Nanobody variants against a UspA domain-containing protein

The target is a UspA domain-containing protein from unclassified Acidobacteriota.

Target sequence: MKKAPKKILVSLKQASDAGELINLARHVAAPGARITALHVVEVPAATPLGAEDRALDAPAEAVERAVKKLARKHRGVKIAVRLLRARHAGKAIADELKEGKFDLAVMSYHHKRSLAELLLGTTASYLAKHAPCRLLMSVPPRR

Starting nanobody, numbered sequentially: EVQLVESGGGVVQPGGSLRLSCVASRITLSSLDPAWYRQTPGNQRDWLATITRTGKATYADSVKGRFTVSRDNAKNTVYLQMNSLRPEDTALYYCRDVRSIYWGQGTLVTVSS

A model of the two together, with the target as the first chain:
């Protein structure tokens, strides 16, 4: 029998996903579980990984603010935020899941596809193949 | 959160040398890839040098040959040795892991006669 997860990573692509995905994580979490909301700033190959770039970093700060607000609202659950710069979001998330020994990863998967997503795959496609733990995908209805 | 704290800035004459220090707090340096940056008023921070956890150092063209980055994992400290300093090296200097988005207070270097 599988236990309810005690260590959950919520992958946030944007601040607006935080409420839904953190609530989903809270609903499946074991009592006393820890939720880590991870946002990866994907830095293009042409930009040095450590270079300051407000256009890349400002959305991460918005995610951080949104998660901190939710953490204060839900004081009965340990919710932390982690921001990380990387070349490849999927690989960075998989590495964090392995290193942190997470029981569950939670993320959103959007229906709309671009040609680039179709040819290159997505973060969700990478994690479906490489996540070292169970993956829960929220798939919003089409509009 | 800030993981690295800069120090060692000061006033130095052109042609002089200065060594900056960057101390890791509550985290082991061996798990980080620290980098040095500098900022003048009104500009973004410019990358200067990175030293990976395996000890590989890389440099921006503007400082190559004059600046040397090094690490001492036993002291949890990264160093930036700055030689042949010029007035245009006057800036606020920062140290940060390349994967972090957080900045410390920086340490001021002034190159002036």
């Amino acid at each position: 029998m599988k236990k309810a997860p005690k260590k959950i990573l919520v992958s946030l692509k944007q601040a607006s996903d935080a409420g839904e995905l953190i609530n989903l994580a809270r609903h499946v979490a074991a009592p006393g579980a820890r939720i880590t909301a991870l946002h990866v700033v994907e830095v293009p190959a042409a930009t040095p990984l450590g270079a300051e770039d407000r256009a890349l970093d400002a959305p991460a700060e918005a995610v951080e603010r949104a998660v901190k607000k939710l953490a204060r609202k839900h004081r009965g659950v340990k919710i932390a935020v982690r921001l990380l710069r990387a070349r490849h979001a999927g690989k960075a998330i998989a590495d964090e899941l392995k290193e942190g020994k997470f029981d569950l990863a939670v993320m959103s998967y959007h229906h709309k596809r671009s040609l680039a997503e179709l040819l290159l795959g997505t973060t969700a496609s990478y994690l479906a193949k490489h996540a070292p733990c169970r993956l829960l995908m929220s798939v919003p209805p089409r509009r | 959160e800030v993981q690295l704290v800069e120090s060692g800035g000061g006033v130095v004459q052109p042609g002089g040398s200065l060594r900056l220090s960057c101390v890791a707090s509550r985290i082991t340096l061996s798990s980080l890839d620290p980098a040095w940056y500098r900022q003048t008023p009104g500009n973004q921070r410019d990358w200067l040098a990175t030293i990976t956890r395996t000890g590989k150092a890389t440099y921006a063209d503007s400082v190559k040959g004059r600046f040397t980055v090094s690490r001492d994992n036993a002291k949890n400290t990264v160093y930036l040795q700055m030689n042949s300093l010029r007035p245009e090296d006057t800036a606020l200097y920062y140290c940060r892991d390349v994967r972090s988005i957080y900045w410390g207070q920086g340490t001021l270097v002034t190159v002036s006669s």

All structures and effects on binding described here are computed estimates that have not been tested by experiment.

The first variant carries V98A in the binder's CDR3. The starting design, which serves as the parent, has no reliable modeled pose, so the contacts of Val98 are unknown. Predicted affinity is lower. The alanine variant also lacks a dependable pose, leaving the cause open.

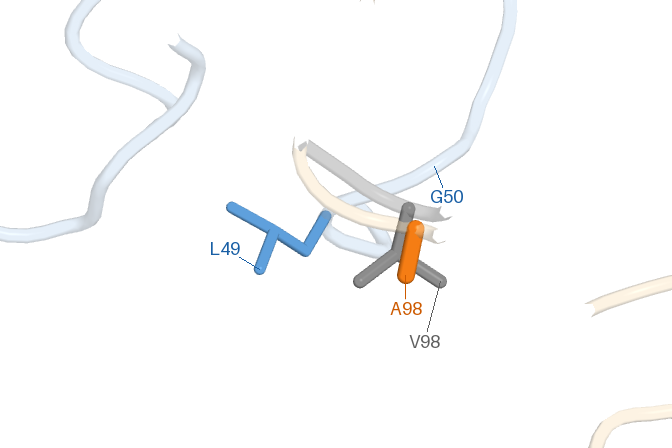
V98A near target Leu49 and Gly50, with the old side chain in gray, the new one in orange and target residues in blue. The close-ups each come from a single predicted structure, whose polar contacts are dashed; the text counts only contacts that most of the models share.

S100P+Y102L replaces two more CDR3 residues with unknown partners. The pair is predicted to weaken binding, and the pose remains uncertain. Proline restricts the backbone and leucine removes an aromatic ring, but their effects cannot be separated.

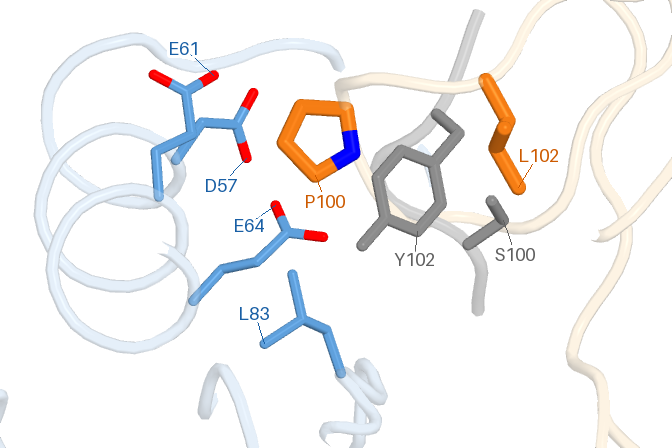
S100P+Y102L with target Asp57, Glu61, Glu64 and Leu83.

R99V exchanges a long, positive CDR3 side chain, again without assigned contacts, for a short hydrophobic one. Predicted affinity falls, and no trustworthy pose emerges to explain why.

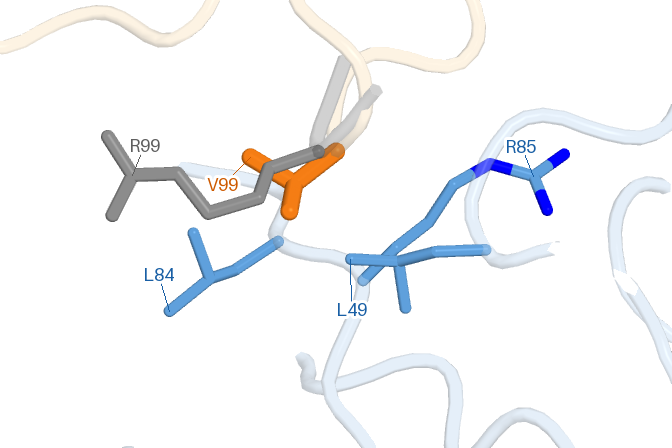
R99V with target Leu49, Leu84 and Arg85.

R99N puts a small polar amide in place of the same arginine. This too is predicted to weaken binding, with the pose still unresolved. Neither shorter, neutral side chain helps here.

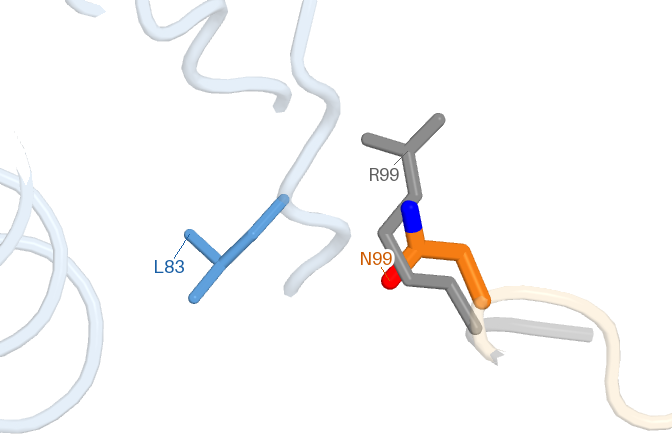
R99N with target Leu83, the parent laid onto the variant's pose.

Y102R introduces a positive charge in place of the binder's Tyr102, whose contacts are undefined. Predicted affinity is higher, and this variant becomes the parent. It has a confident pose, in which Arg102 forms a salt bridge with Glu64 on a target helix. That attraction probably helps locate CDR3 and outweighs repulsion from the target's nearby Lys68.

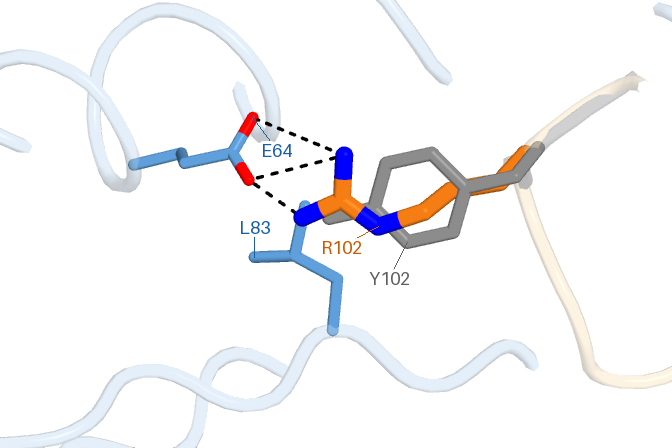
Y102R with target Glu64 and Leu83.

I101N alters the binder's Ile101, which rests against Leu83 and Arg85 on a target strand. Predicted affinity is much lower, and the pose becomes unreliable. Asparagine is similar in size but polar, suggesting that this surface needs a hydrophobic partner.

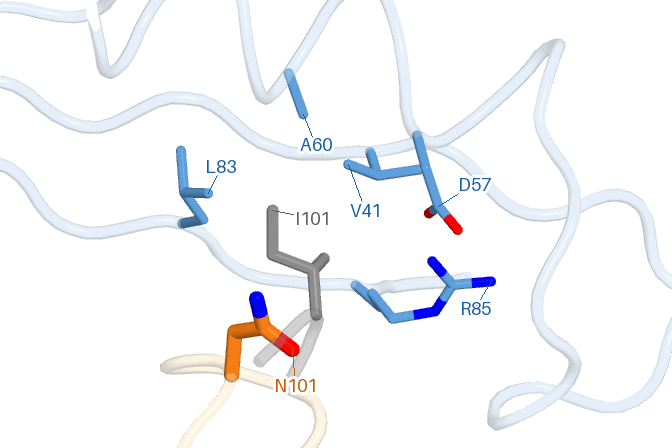
I101N with target Val41, Asp57, Ala60, Leu83 and Arg85.

V98N returns to the binder's Val98, which now touches the target loop residues Leu49 and Gly50 and hydrogen-bonds through its backbone to target Arg85. The replacement is predicted to weaken binding. No confident pose remains, possibly because an amide is a poor match for the nonpolar loop surface.

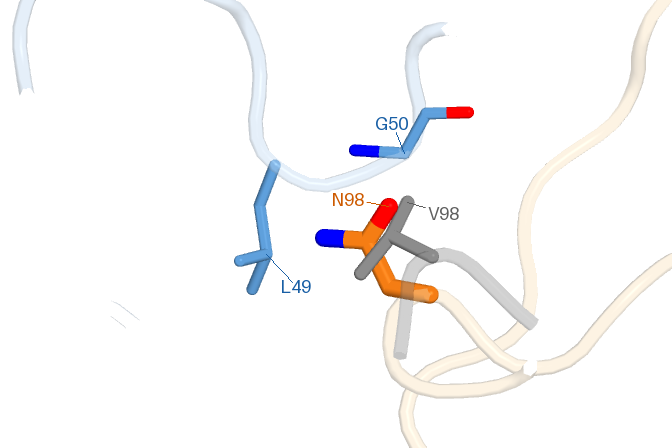
V98N with target Leu49 and Gly50.

R96A trims the binder's Arg96, a CDR3 residue that hydrogen-bonds to the backbone of target Gly50 while lying near the like-charged Arg85. Predicted affinity drops sharply, and the model no longer places the binder reliably. Whatever repulsion is relieved, the arginine's reach and hydrogen bonding apparently matter more.

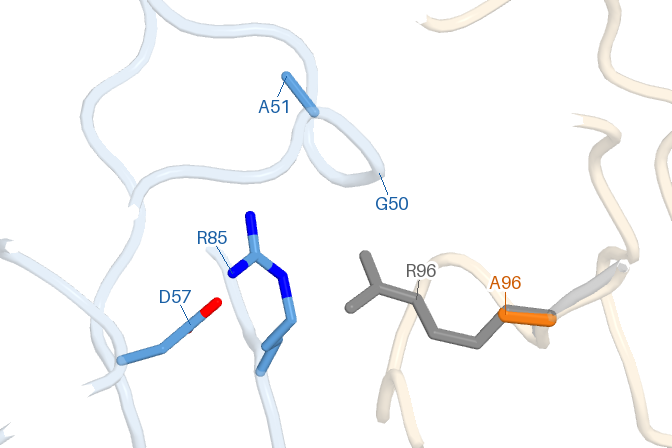
R96A laid onto the parent's pose, with target Gly50, Ala51, Asp57 and Arg85.

V98T keeps the branched shape of the valine beside target Leu49 and Gly50 but exchanges a methyl group for a hydroxyl. Predicted affinity is lower, and the pose is again uncertain. Together with the alanine and asparagine results, this suggests that position 98 needs nonpolar bulk.

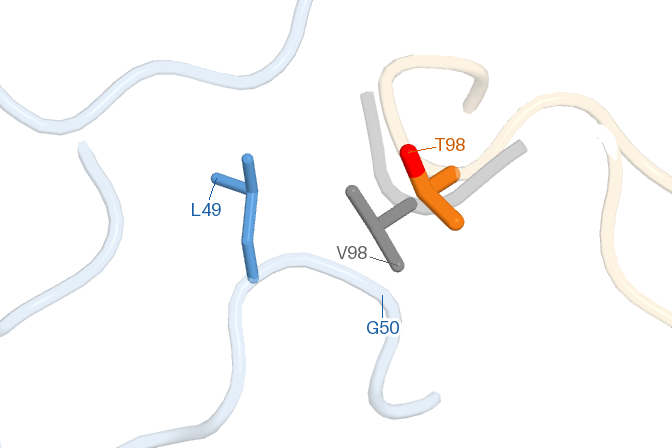
V98T with target Leu49 and Gly50.

R99H+I101L changes two binder residues along the target strand. Arg99 touches Leu84 and shares a backbone-to-backbone hydrogen bond with Arg85, while Ile101 contacts Leu83 and Arg85. The combination is predicted to strengthen binding and becomes the new parent. His99 keeps the arginine's contacts and adds target Leu49, and Leu101 extends the isoleucine's contacts to Val41, Asp57 and Leu84. Broader packing is a plausible reason, though the gain belongs to the pair.

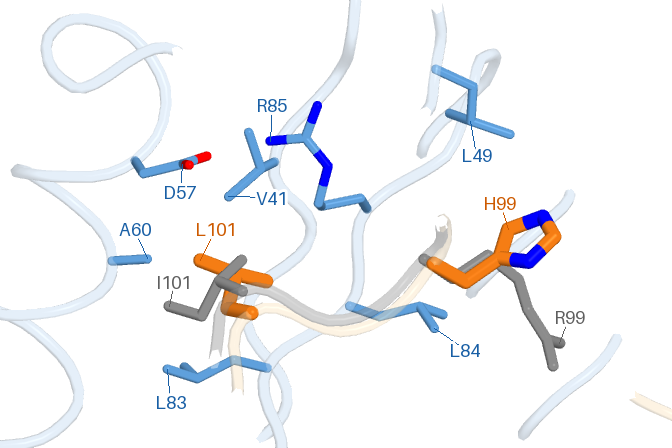
R99H+I101L with target Val41, Leu49, Asp57, Ala60, Leu83, Leu84 and Arg85.

R53S+V98I combines a replacement at the binder's Arg53, a CDR2 residue with no consistent target contact, with a slightly larger side chain against target Leu49 and Gly50. Predicted affinity is much higher, and both replacements are carried forward. Ser53 also makes no lasting contact, whereas Ile98 keeps the loop contacts and has a backbone hydrogen bond to target Arg85.

The surrounding interface shifts as well. The binder's framework Trp47 now meets target Pro48 and Gly50, Leu101 trades Val41 and Leu84 for Ala60, and His99 loses its backbone-to-backbone bond with Arg85. Isoleucine may seat the binder better against the loop, but a contribution from R53S cannot be excluded.

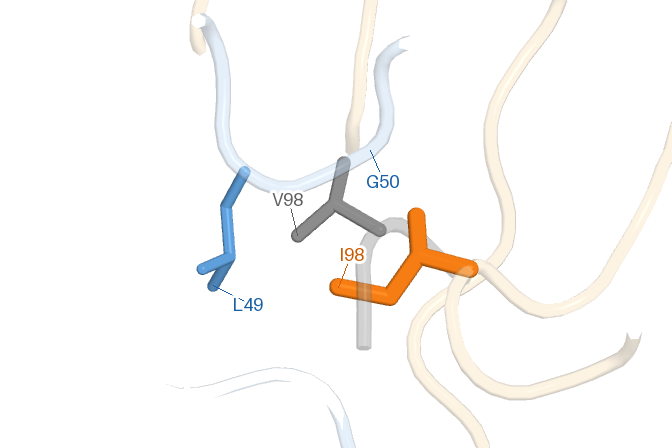
V98I with target Leu49 and Gly50.

L101E+R102N replaces the binder's Leu101, now nestled against target Asp57, Ala60, Glu61 and Leu83, and Arg102, the partner of Glu64. These replacements are predicted to weaken binding greatly, and they leave no dependable pose. Glutamate would bring negative charge to an acidic helix, and asparagine cannot form the salt bridge. Either could be responsible.

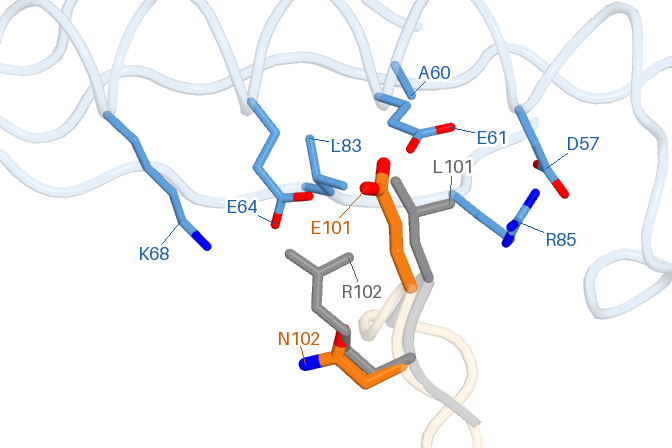
L101E+R102N laid onto the parent's pose, with target Asp57, Ala60, Glu61, Glu64, Lys68, Leu83 and Arg85.

H99Y+L101I enlarges the ring at binder position 99 and restores isoleucine at 101. In the parent, His99 touches target Leu84 and Arg85 and hydrogen-bonds to the Arg85 backbone, while Leu101 lies between helix and strand. Predicted affinity is far lower. Tyr99 contacts Leu49 and pairs backbones with Arg85, Ile101 reaches only Ala60, Leu83 and Arg85, and the binder's Trp47 loses Pro48 and Gly50. The new shapes seem to shift the binder, although neither replacement can be singled out.

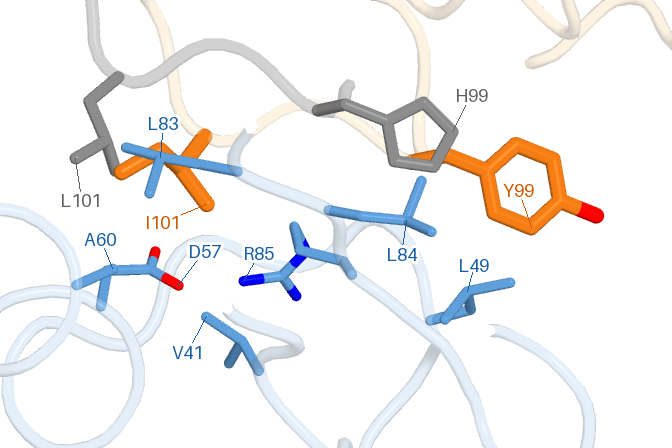
H99Y+L101I with target Val41, Leu49, Asp57, Ala60, Leu83, Leu84 and Arg85.

R96T+I98V shortens the binder's Arg96, still close to target Arg85, and Ile98, which covers Leu49 and Gly50. Predicted affinity declines steeply, and the pose is no longer reliable. Valine supported a confident pose in earlier parents and R96A alone was damaging, so losing the arginine is a likely contributor. Its proximity to another positive charge does not explain why it would be needed.

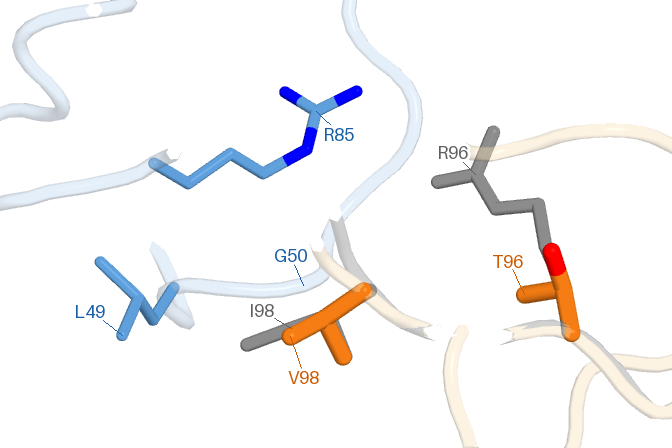
R96T+I98V laid onto the parent's pose, with target Leu49, Gly50 and Arg85.

H99L places a purely hydrophobic side chain where the binder's histidine meets target Leu84 and Arg85. It is predicted to weaken binding substantially, and the model cannot settle on a pose. Leucine has neither the flat ring nor the hydrogen-bonding groups of histidine, and either may matter here.

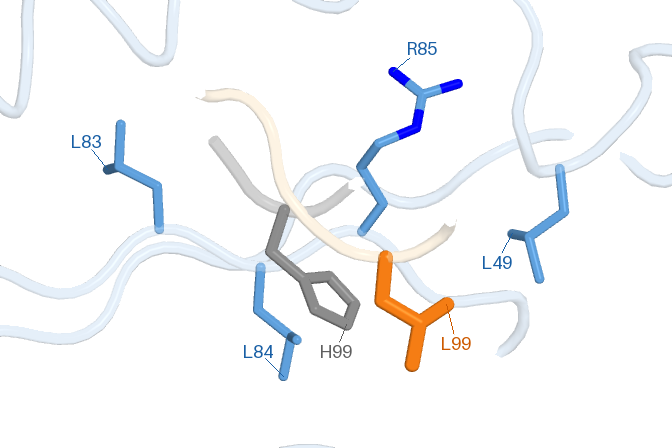
H99L with target Leu49, Leu83, Leu84 and Arg85.

S31T adds a methyl group to the binder's Ser31, a CDR1 residue without a persistent target contact. Predicted affinity is essentially unchanged, and the parent is retained. Thr31 also stays out of the interface, which probably explains the neutral result.

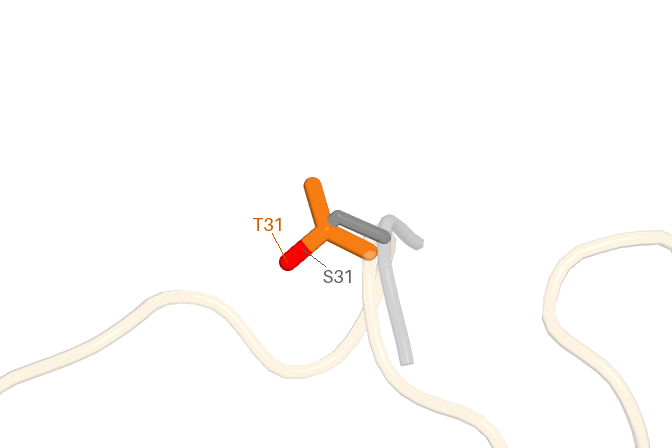
S31T, with no target residue close enough to be drawn.

H99R restores the original arginine in place of the histidine that lies against target Leu84 and Arg85. Predicted affinity is much lower. Arg99 touches Arg85 and pairs backbones with it, but the Leu84 contact is gone. The binder's Leu101 moves from target Ala60 toward Val41, Leu84 and Arg85, and Trp47 loses Pro48 and Gly50.

This single replacement shows that histidine is preferred to arginine in this parent. Since the tyrosine variant also loses the Trp47 contacts, a compact ring at 99 may let the binder engage the target's strand and loop together.

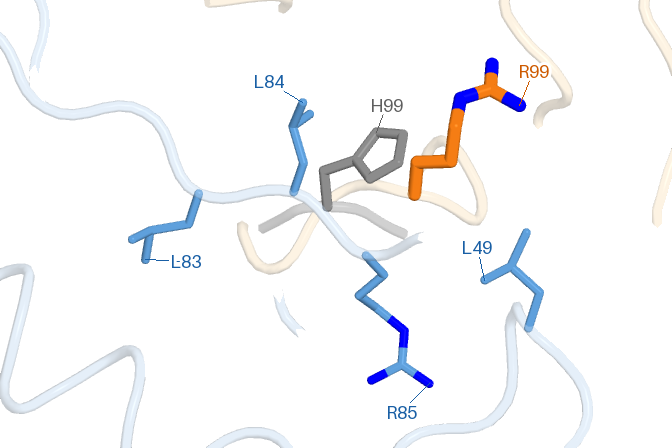
H99R with target Leu49, Leu83, Leu84 and Arg85.

L101W+R102Y puts aromatic residues in place of the binder's Leu101, between the target helix and Leu83, and Arg102, opposite Glu64. The pair is predicted to weaken binding severely and yields no confident pose. Tryptophan may be too large for the space, and tyrosine gives up the salt bridge, but their shares of the loss are unknown.

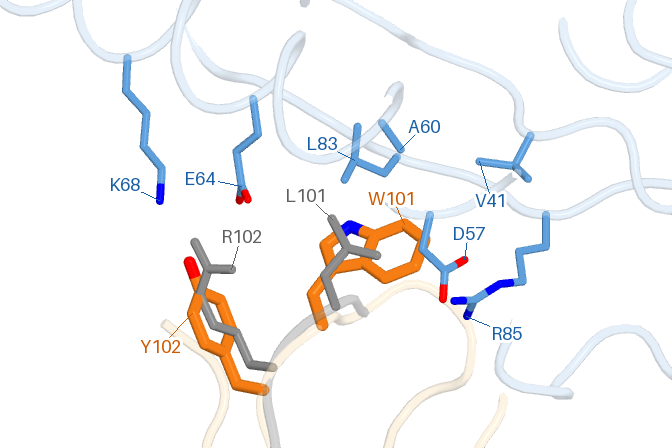
L101W+R102Y with target Val41, Asp57, Ala60, Glu64, Lys68, Leu83 and Arg85.

The best design overall is R53S+V98I+R99H+I101L+Y102R. It has a confidently modeled interface and much higher predicted affinity than the starting nanobody.

Final sequence: EVQLVESGGGVVQPGGSLRLSCVASRITLSSLDPAWYRQTPGNQRDWLATITSTGKATYADSVKGRFTVSRDNAKNTVYLQMNSLRPEDTALYYCRDIHSLRWGQGTLVTVSS

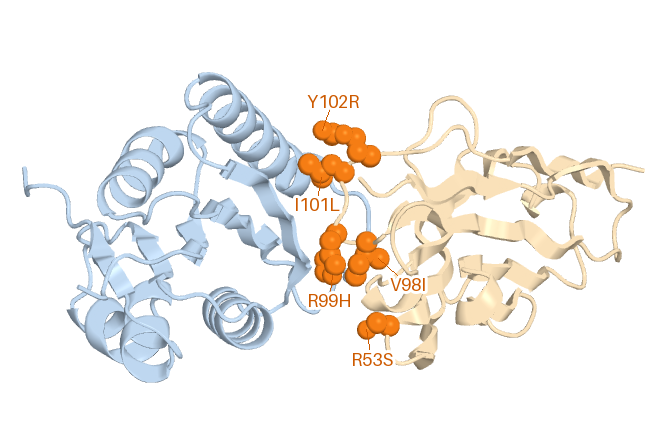
The final complex, with the target in pale blue, the binder in pale orange and side chains that differ from the start as orange spheres.

The predictions favor a binder whose CDR3 spans a loop, a strand and a helix of this target. Position 98 needs nonpolar bulk against target Leu49 and Gly50, with isoleucine in the best design. Position 99 favors histidine, which touches Leu84 and hydrogen-bonds to the Arg85 backbone. Position 101 suits a medium-sized hydrophobic residue such as leucine between Leu83 and the helix bearing Ala60, and position 102 favors arginine opposite Glu64. The binder's Arg96 is worth keeping despite the nearby positive charge.

The framework completes the modeled interface. Binder Tyr37 hydrogen-bonds to the backbone of target Gly50, Trp47 covers Pro48 and Gly50, and Arg45 and Trp103 meet Glu52, the arginine through a salt bridge. None of these was varied, so their importance is inferred from contacts alone.

The predictions argue against shortening Arg96, using small or polar residues at 98, replacing His99 with leucine or arginine, and putting asparagine at 101. On the weaker evidence of paired replacements, they also disfavor tyrosine at 99, acidic or very bulky residues at 101, and giving up the positive charge at 102.